# A minibinder along a strand of dCTP deaminase

The starting design is a 66-residue minibinder that lays its first strand alongside a strand of its target, the dUMP-forming dCTP deaminase. Every structure and binding outcome here comes from computation, and none has been measured.

Target sequence: MLLSDRDLRAEITAGRFSIDPFDDTLVQPSSIDVRLDCMFRVFNNTRYTHIDPARQQDELTSLVELVDGEPFVLHPGGFVLGSTLELFTLPEDLAGRLEGKSSLGRLGLLTHSTAGFIDPGFCGHITLELSNVANLPITLWPGMKIGQLCVLRLTSPAEHPYGSASAGSKYQGQRGPTPSRSYENFIKNT

Starting binder: RLVPLDVSPDYEVEEFYSYTFRAPDGTIYRVIDYRVIDKDGNVYYYYVVINEDTGEINYYYVYYRR

Computed backbone of the complex, before any changes:
């Protein structure tokens, strides 16, 4: 069941769902707006001739951090990984779904996460997949509203919450977008 | 203004943004974004990435399909 603004505030007040930093003005009728952090993963075009989902390509992207007060310029046809400013902690009975904002979509900026679904027990910053489908460069400003999180209540708590532990995985000291792990789907246990 | 050799001096070249970022090893890079209008009125973009520690300069053209 999709949580309303009342439900979202109730879960946050109870400490079951946490957002850090929290800004009450970002709560919408059935979602919460999320903001862009200053860290990005940019794709290296000189290390590999192509992207191979079956291979571990550790140098495919590089983590970068913008200096204060400056945007990232995403050129037409460009793709970059960003992350939410907010650290989210979901309990075992709440899942999340990241959605873009229509106001940015109308400019040709697509905000998505193809993993899309934030599993119960997740603790971390959400990785953003940012595409410019316009014919003009788009400035990405740290702190801008970049998307929205819809929160869904499961009919029962997840049997195996995210990160193989019931408390979920914490990305201690880790900030910014995470690289793809698609190669793990191709690796057989040995 | 950093202009690659294949951009004619009579083209209109405009810097529209400049920003810096830090790599994980602490290296600071500067990016300078340019818009070019050729003599026929065609518009294209390039950007320059400068390693602030070494002074190395790389030019990148923006390719898109029409």
């Amino acid at each position: 069941m999709l949580l309303s603004d009342r439900d979202l505030r109730a879960e946050i007040t109870a400490g079951r769902f946490s957002i850090d930093p929290f800004d009450d003005t970002l709560v919408q009728p059935s979602s919460i707006d999320v903001r862009l952090d200053c860290m990005f993963r940019v794709f290296n075009n000189t290390r590999y001739t192509h992207i191979d989902p079956a291979r571990q390509q550790d140098e495919l992207t590089s983590l970068v951090e913008l200096v204060d007060g400056e945007p990232f310029v995403l050129h037409p046809g460009g793709f970059v990984l960003g992350s939410t400013l907010e650290l989210f902690t979901l309990p075992e009975d709440l899942a999340g779904r990241l959605e873009g904002k229509s106001s940015l979509g109308r400019l040709g900026l697509l905000t998505h996460s193809t993993a899309g679904f934030i599993d119960p027990g997740f603790c971390g910053h959400i990785t953003l997949e940012l595409s410019n489908v316009a014919n003009l460069p788009i400035t990405l400003w740290p702190g801008m509203k970049i998307g929205q999180l819809c929160v869904l209540r499961l009919t029962s708590p997840a049997e195996h919450p995210y990160g193989s532990a019931s408390a979920g995985s914490k990305y201690q000291g880790q900030r910014g977008p995470t690289p793809s792990r698609s190669y793990e789907n191709f690796i057989k246990n040995t | 203004r950093l202009v690659p050799l294949d951009v004619s001096p009579d083209y209109e070249v405009e810097e529209f943004y400049s920003y810096t970022f830090r790599a994980p090893d602490g290296t600071i890079y500067r990016v300078i974004d340019y818009r070019v209008i050729d003599k026929d009125g065609n518009v294209y973009y390039y950007y320059v990435v400068i390693n602030e520690d070494t002074g190395e300069i790389n030019y990148y053209y923006v390719y898109y399909r029409r």

The binder's Thr20 and Arg22 form backbone hydrogen bonds with the target's Val67 and Glu65. Aromatic residues on the same binder strand cover a largely nonpolar surface, while the second and third strands gather around the target's His75.

## The first strand and its neighbors

Trial 1 makes the substitution Y17F. The binder's Tyr17, on the first strand, rests against the target's Pro71, Val73, Thr139 and Trp141. My read of the prediction is a probable loss in affinity, so the starting design remains the current lead.

The variant cannot be placed reliably on the target. Only a hydroxyl is removed, which suggests that this group matters, although no hydrogen bond from it is seen.

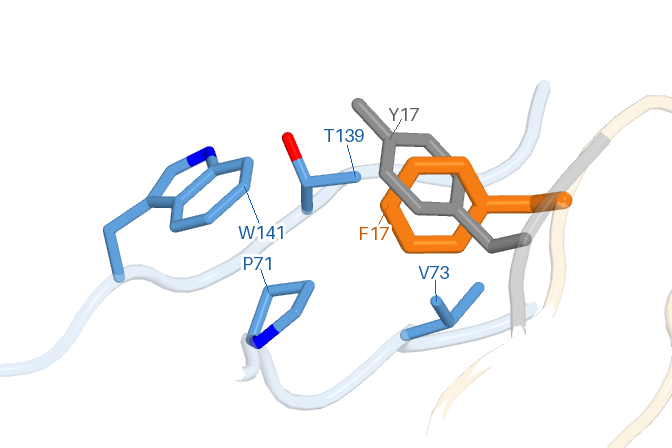
Y17F beside target Pro71, Val73, Thr139 and Trp141, with the old side chain in gray, the new one in orange and target residues in blue. Throughout, dashed lines are the polar contacts of just the one model drawn; the discussion ignores those that don't recur across predictions.

Trial 2 is T20S. The binder's Thr20 uses its backbone to hydrogen-bond with target Val67 and Glu70. The variant is predicted to bind more strongly than the current lead, and T20S is carried forward.

Ser20 keeps the backbone pairing and now nestles against Val67, while the bond to Glu70 disappears. Shedding a methyl group may let the two chains settle together more comfortably.

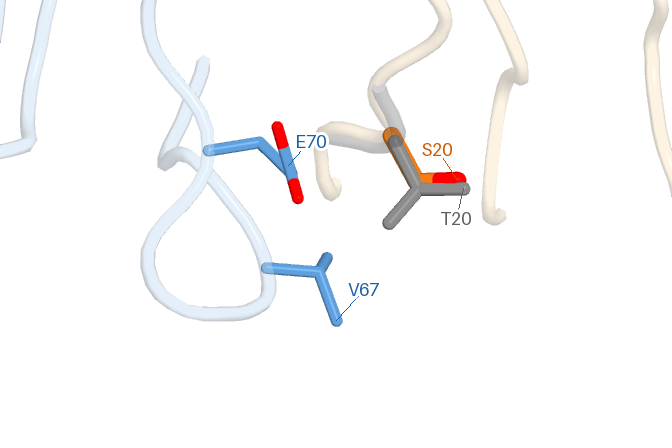
T20S with target Val67 and Glu70.

Trial 3 reverses a charge with R22E. In the current lead, Arg22 holds target Glu65 through both a backbone hydrogen bond and a salt bridge. The binder bearing R22E is expected to engage the target less tightly.

It adopts a different pose, in which Glu22 has no lasting contact. Repulsion from Glu65 is a likely cause.

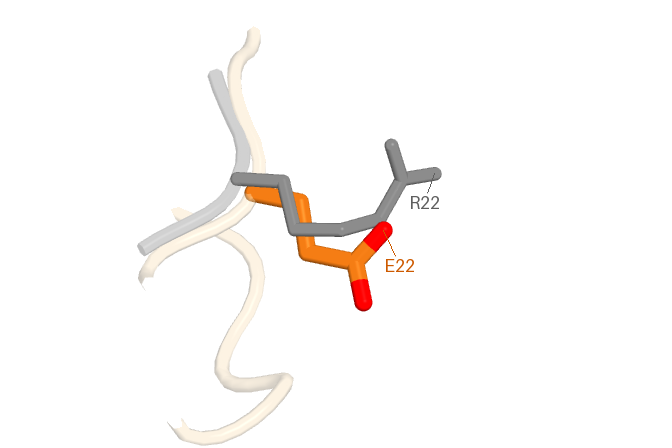
R22E, with the old binder laid onto the new pose and no target residue near enough to draw.

Trial 4 adds bulk to the first strand with A23W, where alanine only grazes target Leu63. For this variant, the modelled interface binds about as well as before, and Ala23 stays.

The tryptophan reaches target Val42, Ser62 and Val64. The cost of accommodating a large ring may offset the added contact.

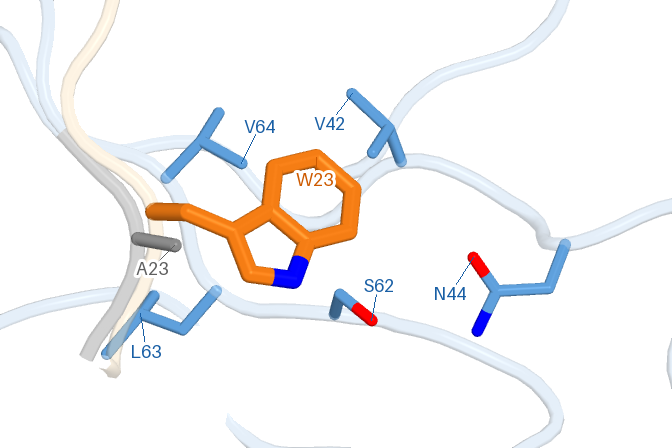
A23W among target Val42, Asn44, Ser62, Leu63 and Val64.

## Around His75 and along the paired strand

Trial 5 tests Y45I on the binder's third strand, where Tyr45 lies against target His75 and Pro137. This substitution pushes predicted binding sharply downward.

No dependable bound arrangement emerges. Isoleucine is hydrophobic and suits a strand, but it probably cannot span these two target rings as the longer, flatter tyrosine does.

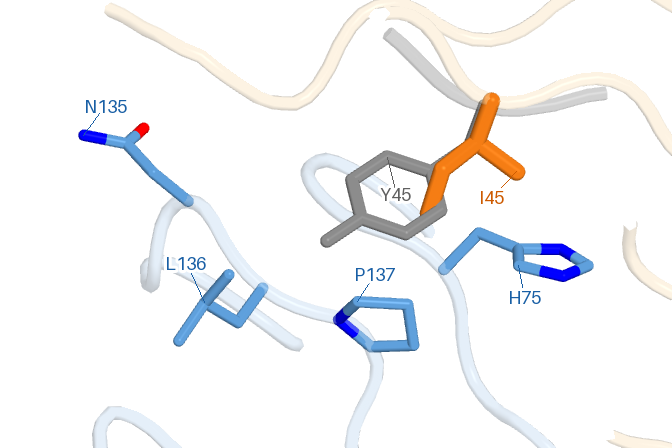
Y45I with target His75, Asn135, Leu136 and Pro137.

Trial 6, R22G, removes the binder side chain that forms the salt bridge with target Glu65. Once it is introduced, the design is computed to be a much weaker binder.

Its placement on the target becomes uncertain. Besides losing the charge, flexible glycine may loosen the strand just where it pairs with the target.

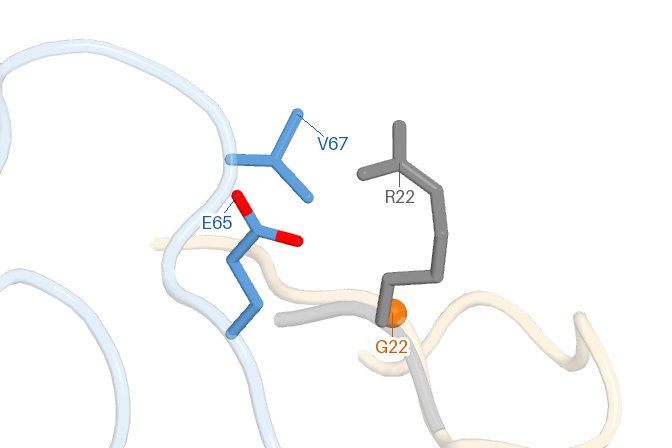
R22G laid onto the earlier design's pose, beside target Glu65 and Val67.

Trial 7 is Y19L. The binder's Tyr19 sits on the first strand amid target Leu66, Glu70, Pro71, Phe72 and Val73. I read the computed result as a probable large loss in affinity.

The variant finds no convincing seat. Leucine keeps the nonpolar character but likely lacks the reach and broad face needed to cover this patch.

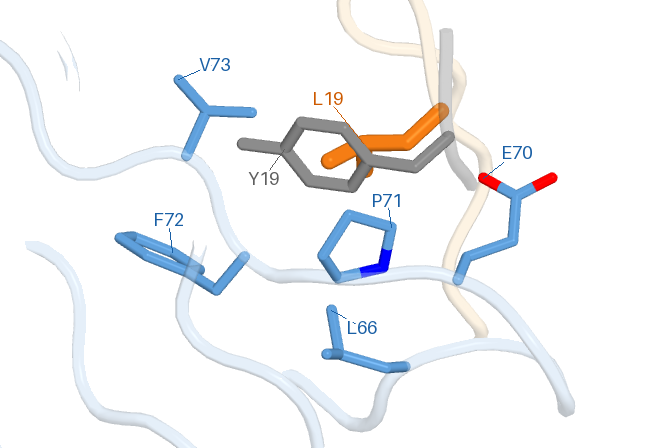
Y19L with target Leu66, Glu70, Pro71, Phe72 and Val73.

Trial 8 puts D33H on the binder's second strand. Asp33 touches target Val73 and His75 and hydrogen-bonds to the latter. The variant is predicted to bind less strongly than the current lead.

His33 makes the same kinds of contact, and binder Arg30 gains a salt bridge with target Glu70, so the contacts do not explain the loss. The larger side chain may fit less comfortably.

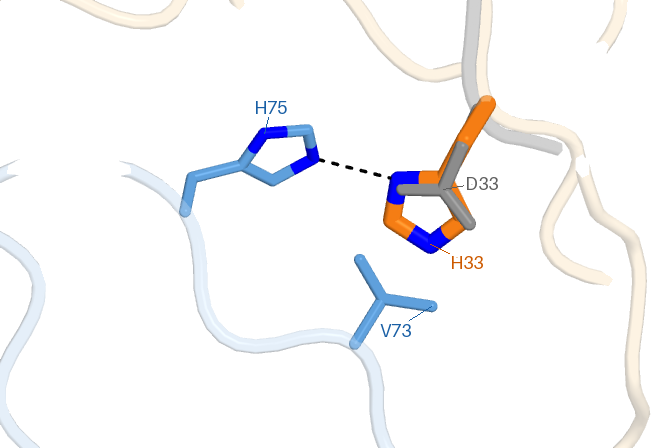
D33H beside target Val73 and His75.

Trial 9, Y45H, offers a different ring in place of the binder tyrosine that meets target His75 and Pro137. The binder bearing it is expected to engage the target far less tightly.

As with isoleucine, no trustworthy pose results. Together, the two variants suggest that neither hydrophobicity nor a small polar ring can stand in for tyrosine here.

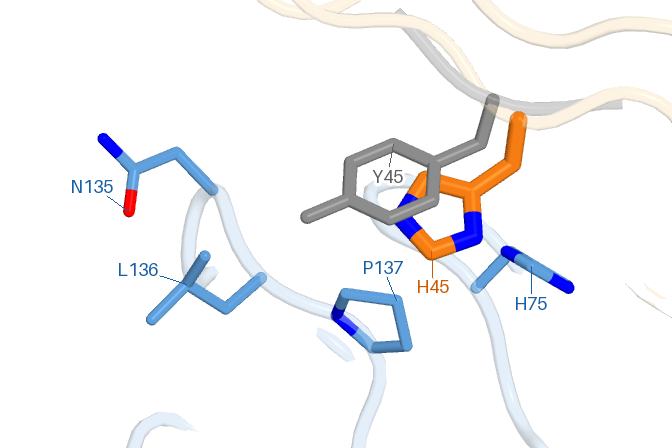
Y45H laid onto the earlier design's pose, with target His75, Asn135, Leu136 and Pro137.

Trial 10 makes Y47V further along the third strand, where Tyr47 also leans on target His75. For this variant, the modelled interface binds worse.

Val47 still reaches His75, and binder Tyr64 picks up target Asn135. The short valine probably covers the histidine less well than an aromatic ring does.

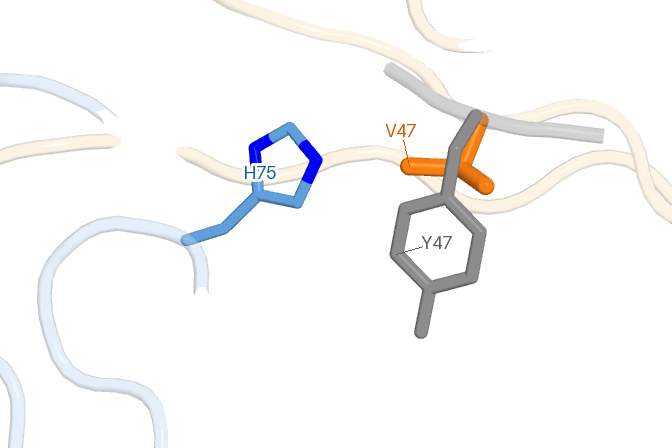
Y47V next to target His75.

Trial 11 is R22H, replacing the binder arginine that meets target Glu65 with both backbone and side chain. Basically, it pushes predicted binding downward.

His22 preserves the backbone hydrogen bond but loses the salt bridge, while binder Val62 gains contact with target Pro76. Histidine is shorter and mostly neutral. Along with the glutamate and glycine results, this points to a preference for a long, positive side chain.

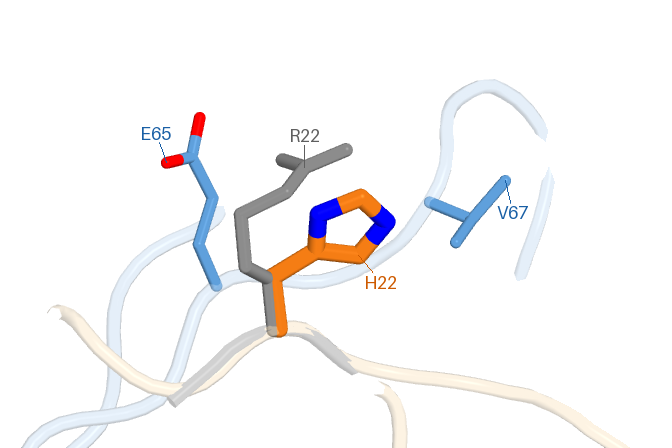
R22H with target Glu65 and Val67.

Trial 12 tests F21V in the paired stretch of the first strand, where Phe21 presses against target Val64 and Leu66. Once it is introduced, the design is computed to be a tighter binder. The current lead now carries T20S and F21V.

Val21 keeps both neighbors and adds target Glu65, while binder Tyr64 meets target Asn135. Valine favors strand geometry, and its compact shape may suit the close approach of the two backbones.

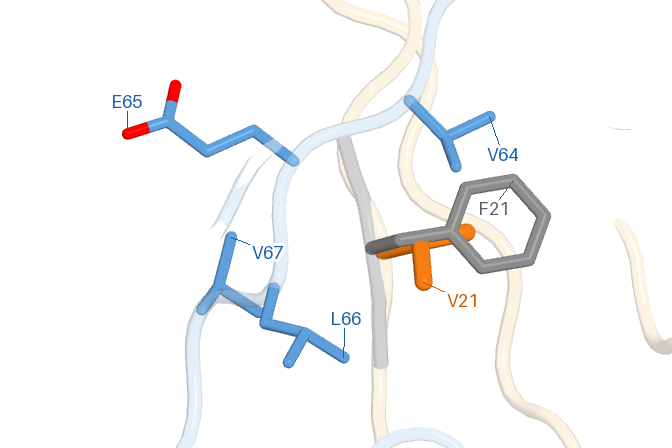
F21V against target Val64, Glu65, Leu66 and Val67.

Trial 13, D33N, neutralizes the binder aspartate that touches target Val73 and hydrogen-bonds to His75. My read of the prediction is a probable gain in affinity, and D33N joins the current lead.

Asn33 keeps those contacts. Elsewhere, the salt bridge from binder Arg22 to target Glu65, absent from the preceding model, returns, and binder Tyr19 loses a hydrogen bond to the target's Val73 backbone. A neutral amide may be easier to bury than a carboxylate. Since histidine fares worse here, size probably matters too.

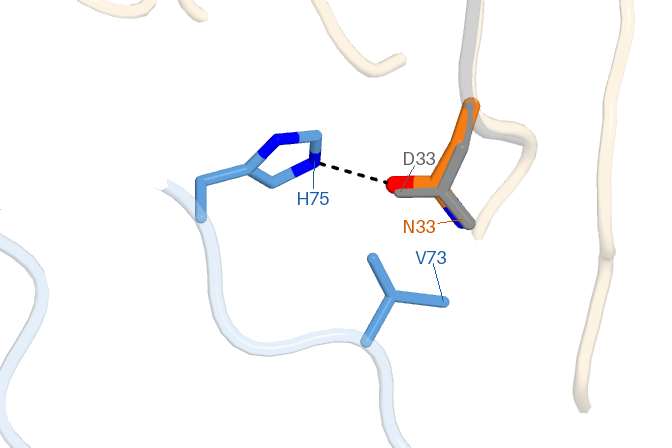
D33N with target Val73 and His75.

## The Pro137 contact and a binder loop

Trial 14 is F16I, on the first strand, where Phe16 rests on target Pro137. The variant is predicted to bind far less strongly than the current lead.

The binder shifts to another pose, with Ile16 merely brushing target Val64, Leu66 and Glu70. Aromatic faces often stack well on proline, and that pairing may help set the binder's position.

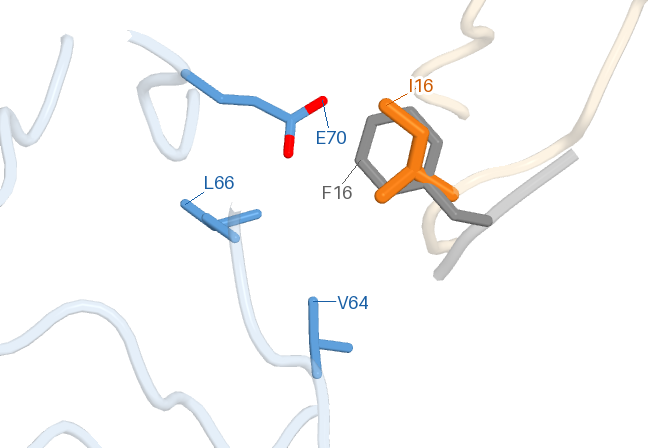
F16I, with the old binder laid onto the new pose near target Val64, Leu66 and Glu70.

Trial 15 makes L5P in a binder loop, where Leu5 has no persistent contact with the target. The binder bearing it is expected to engage about as tightly as the current lead, so Leu5 stays.

Pro5 likewise makes no regular contact, and the loop seems to tolerate its more restricted backbone.

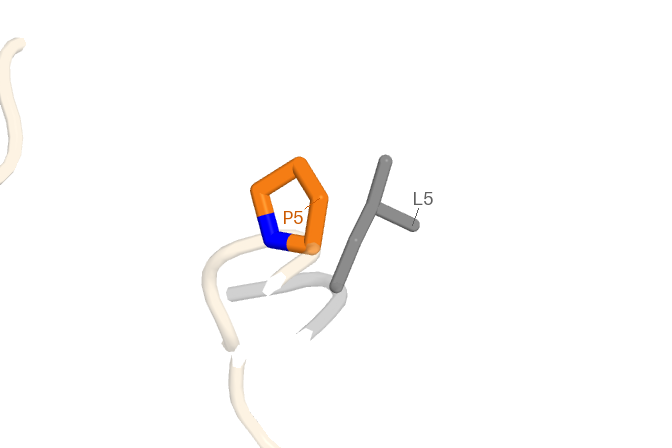
L5P, with no target residue near enough to draw.

## The whole interface

The best design overall combines T20S, F21V and D33N. It is predicted to bind far better than the start, with a confidently modelled interface.

Final binder: RLVPLDVSPDYEVEEFYSYSVRAPDGTIYRVINYRVIDKDGNVYYYYVVINEDTGEINYYYVYYRR

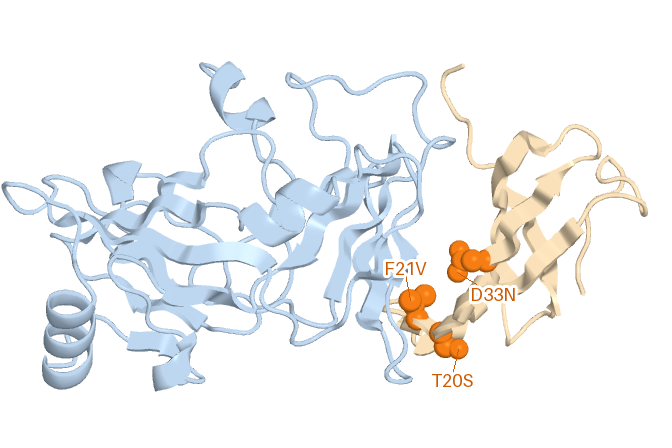
The final complex, with the target in pale blue, the binder in pale orange and the side chains changed by T20S, F21V and D33N as orange spheres.

The predictions favor a binder strand that pairs with the backbone of target Glu65 and Val67. Within it, they prefer compact residues, serine at 20 and valine at 21, followed by arginine at 22 to meet Glu65's charge. At binder position 33, they favor a small neutral amide that can hydrogen-bond to target His75.

They also favor large aromatic side chains around this pairing. Binder Phe16 and Tyr45 cover target Pro137, binder Tyr17 and Tyr19 cover the patch around target Pro71, and binder Tyr45 and Tyr47 meet target His75.

Tryptophan at binder position 23 and proline at 5 bring no predicted benefit. The changes to avoid are shrinking the aromatics at 16, 19, 45 or 47, removing Tyr17's hydroxyl, placing histidine at 33, and giving up the positive charge at 22.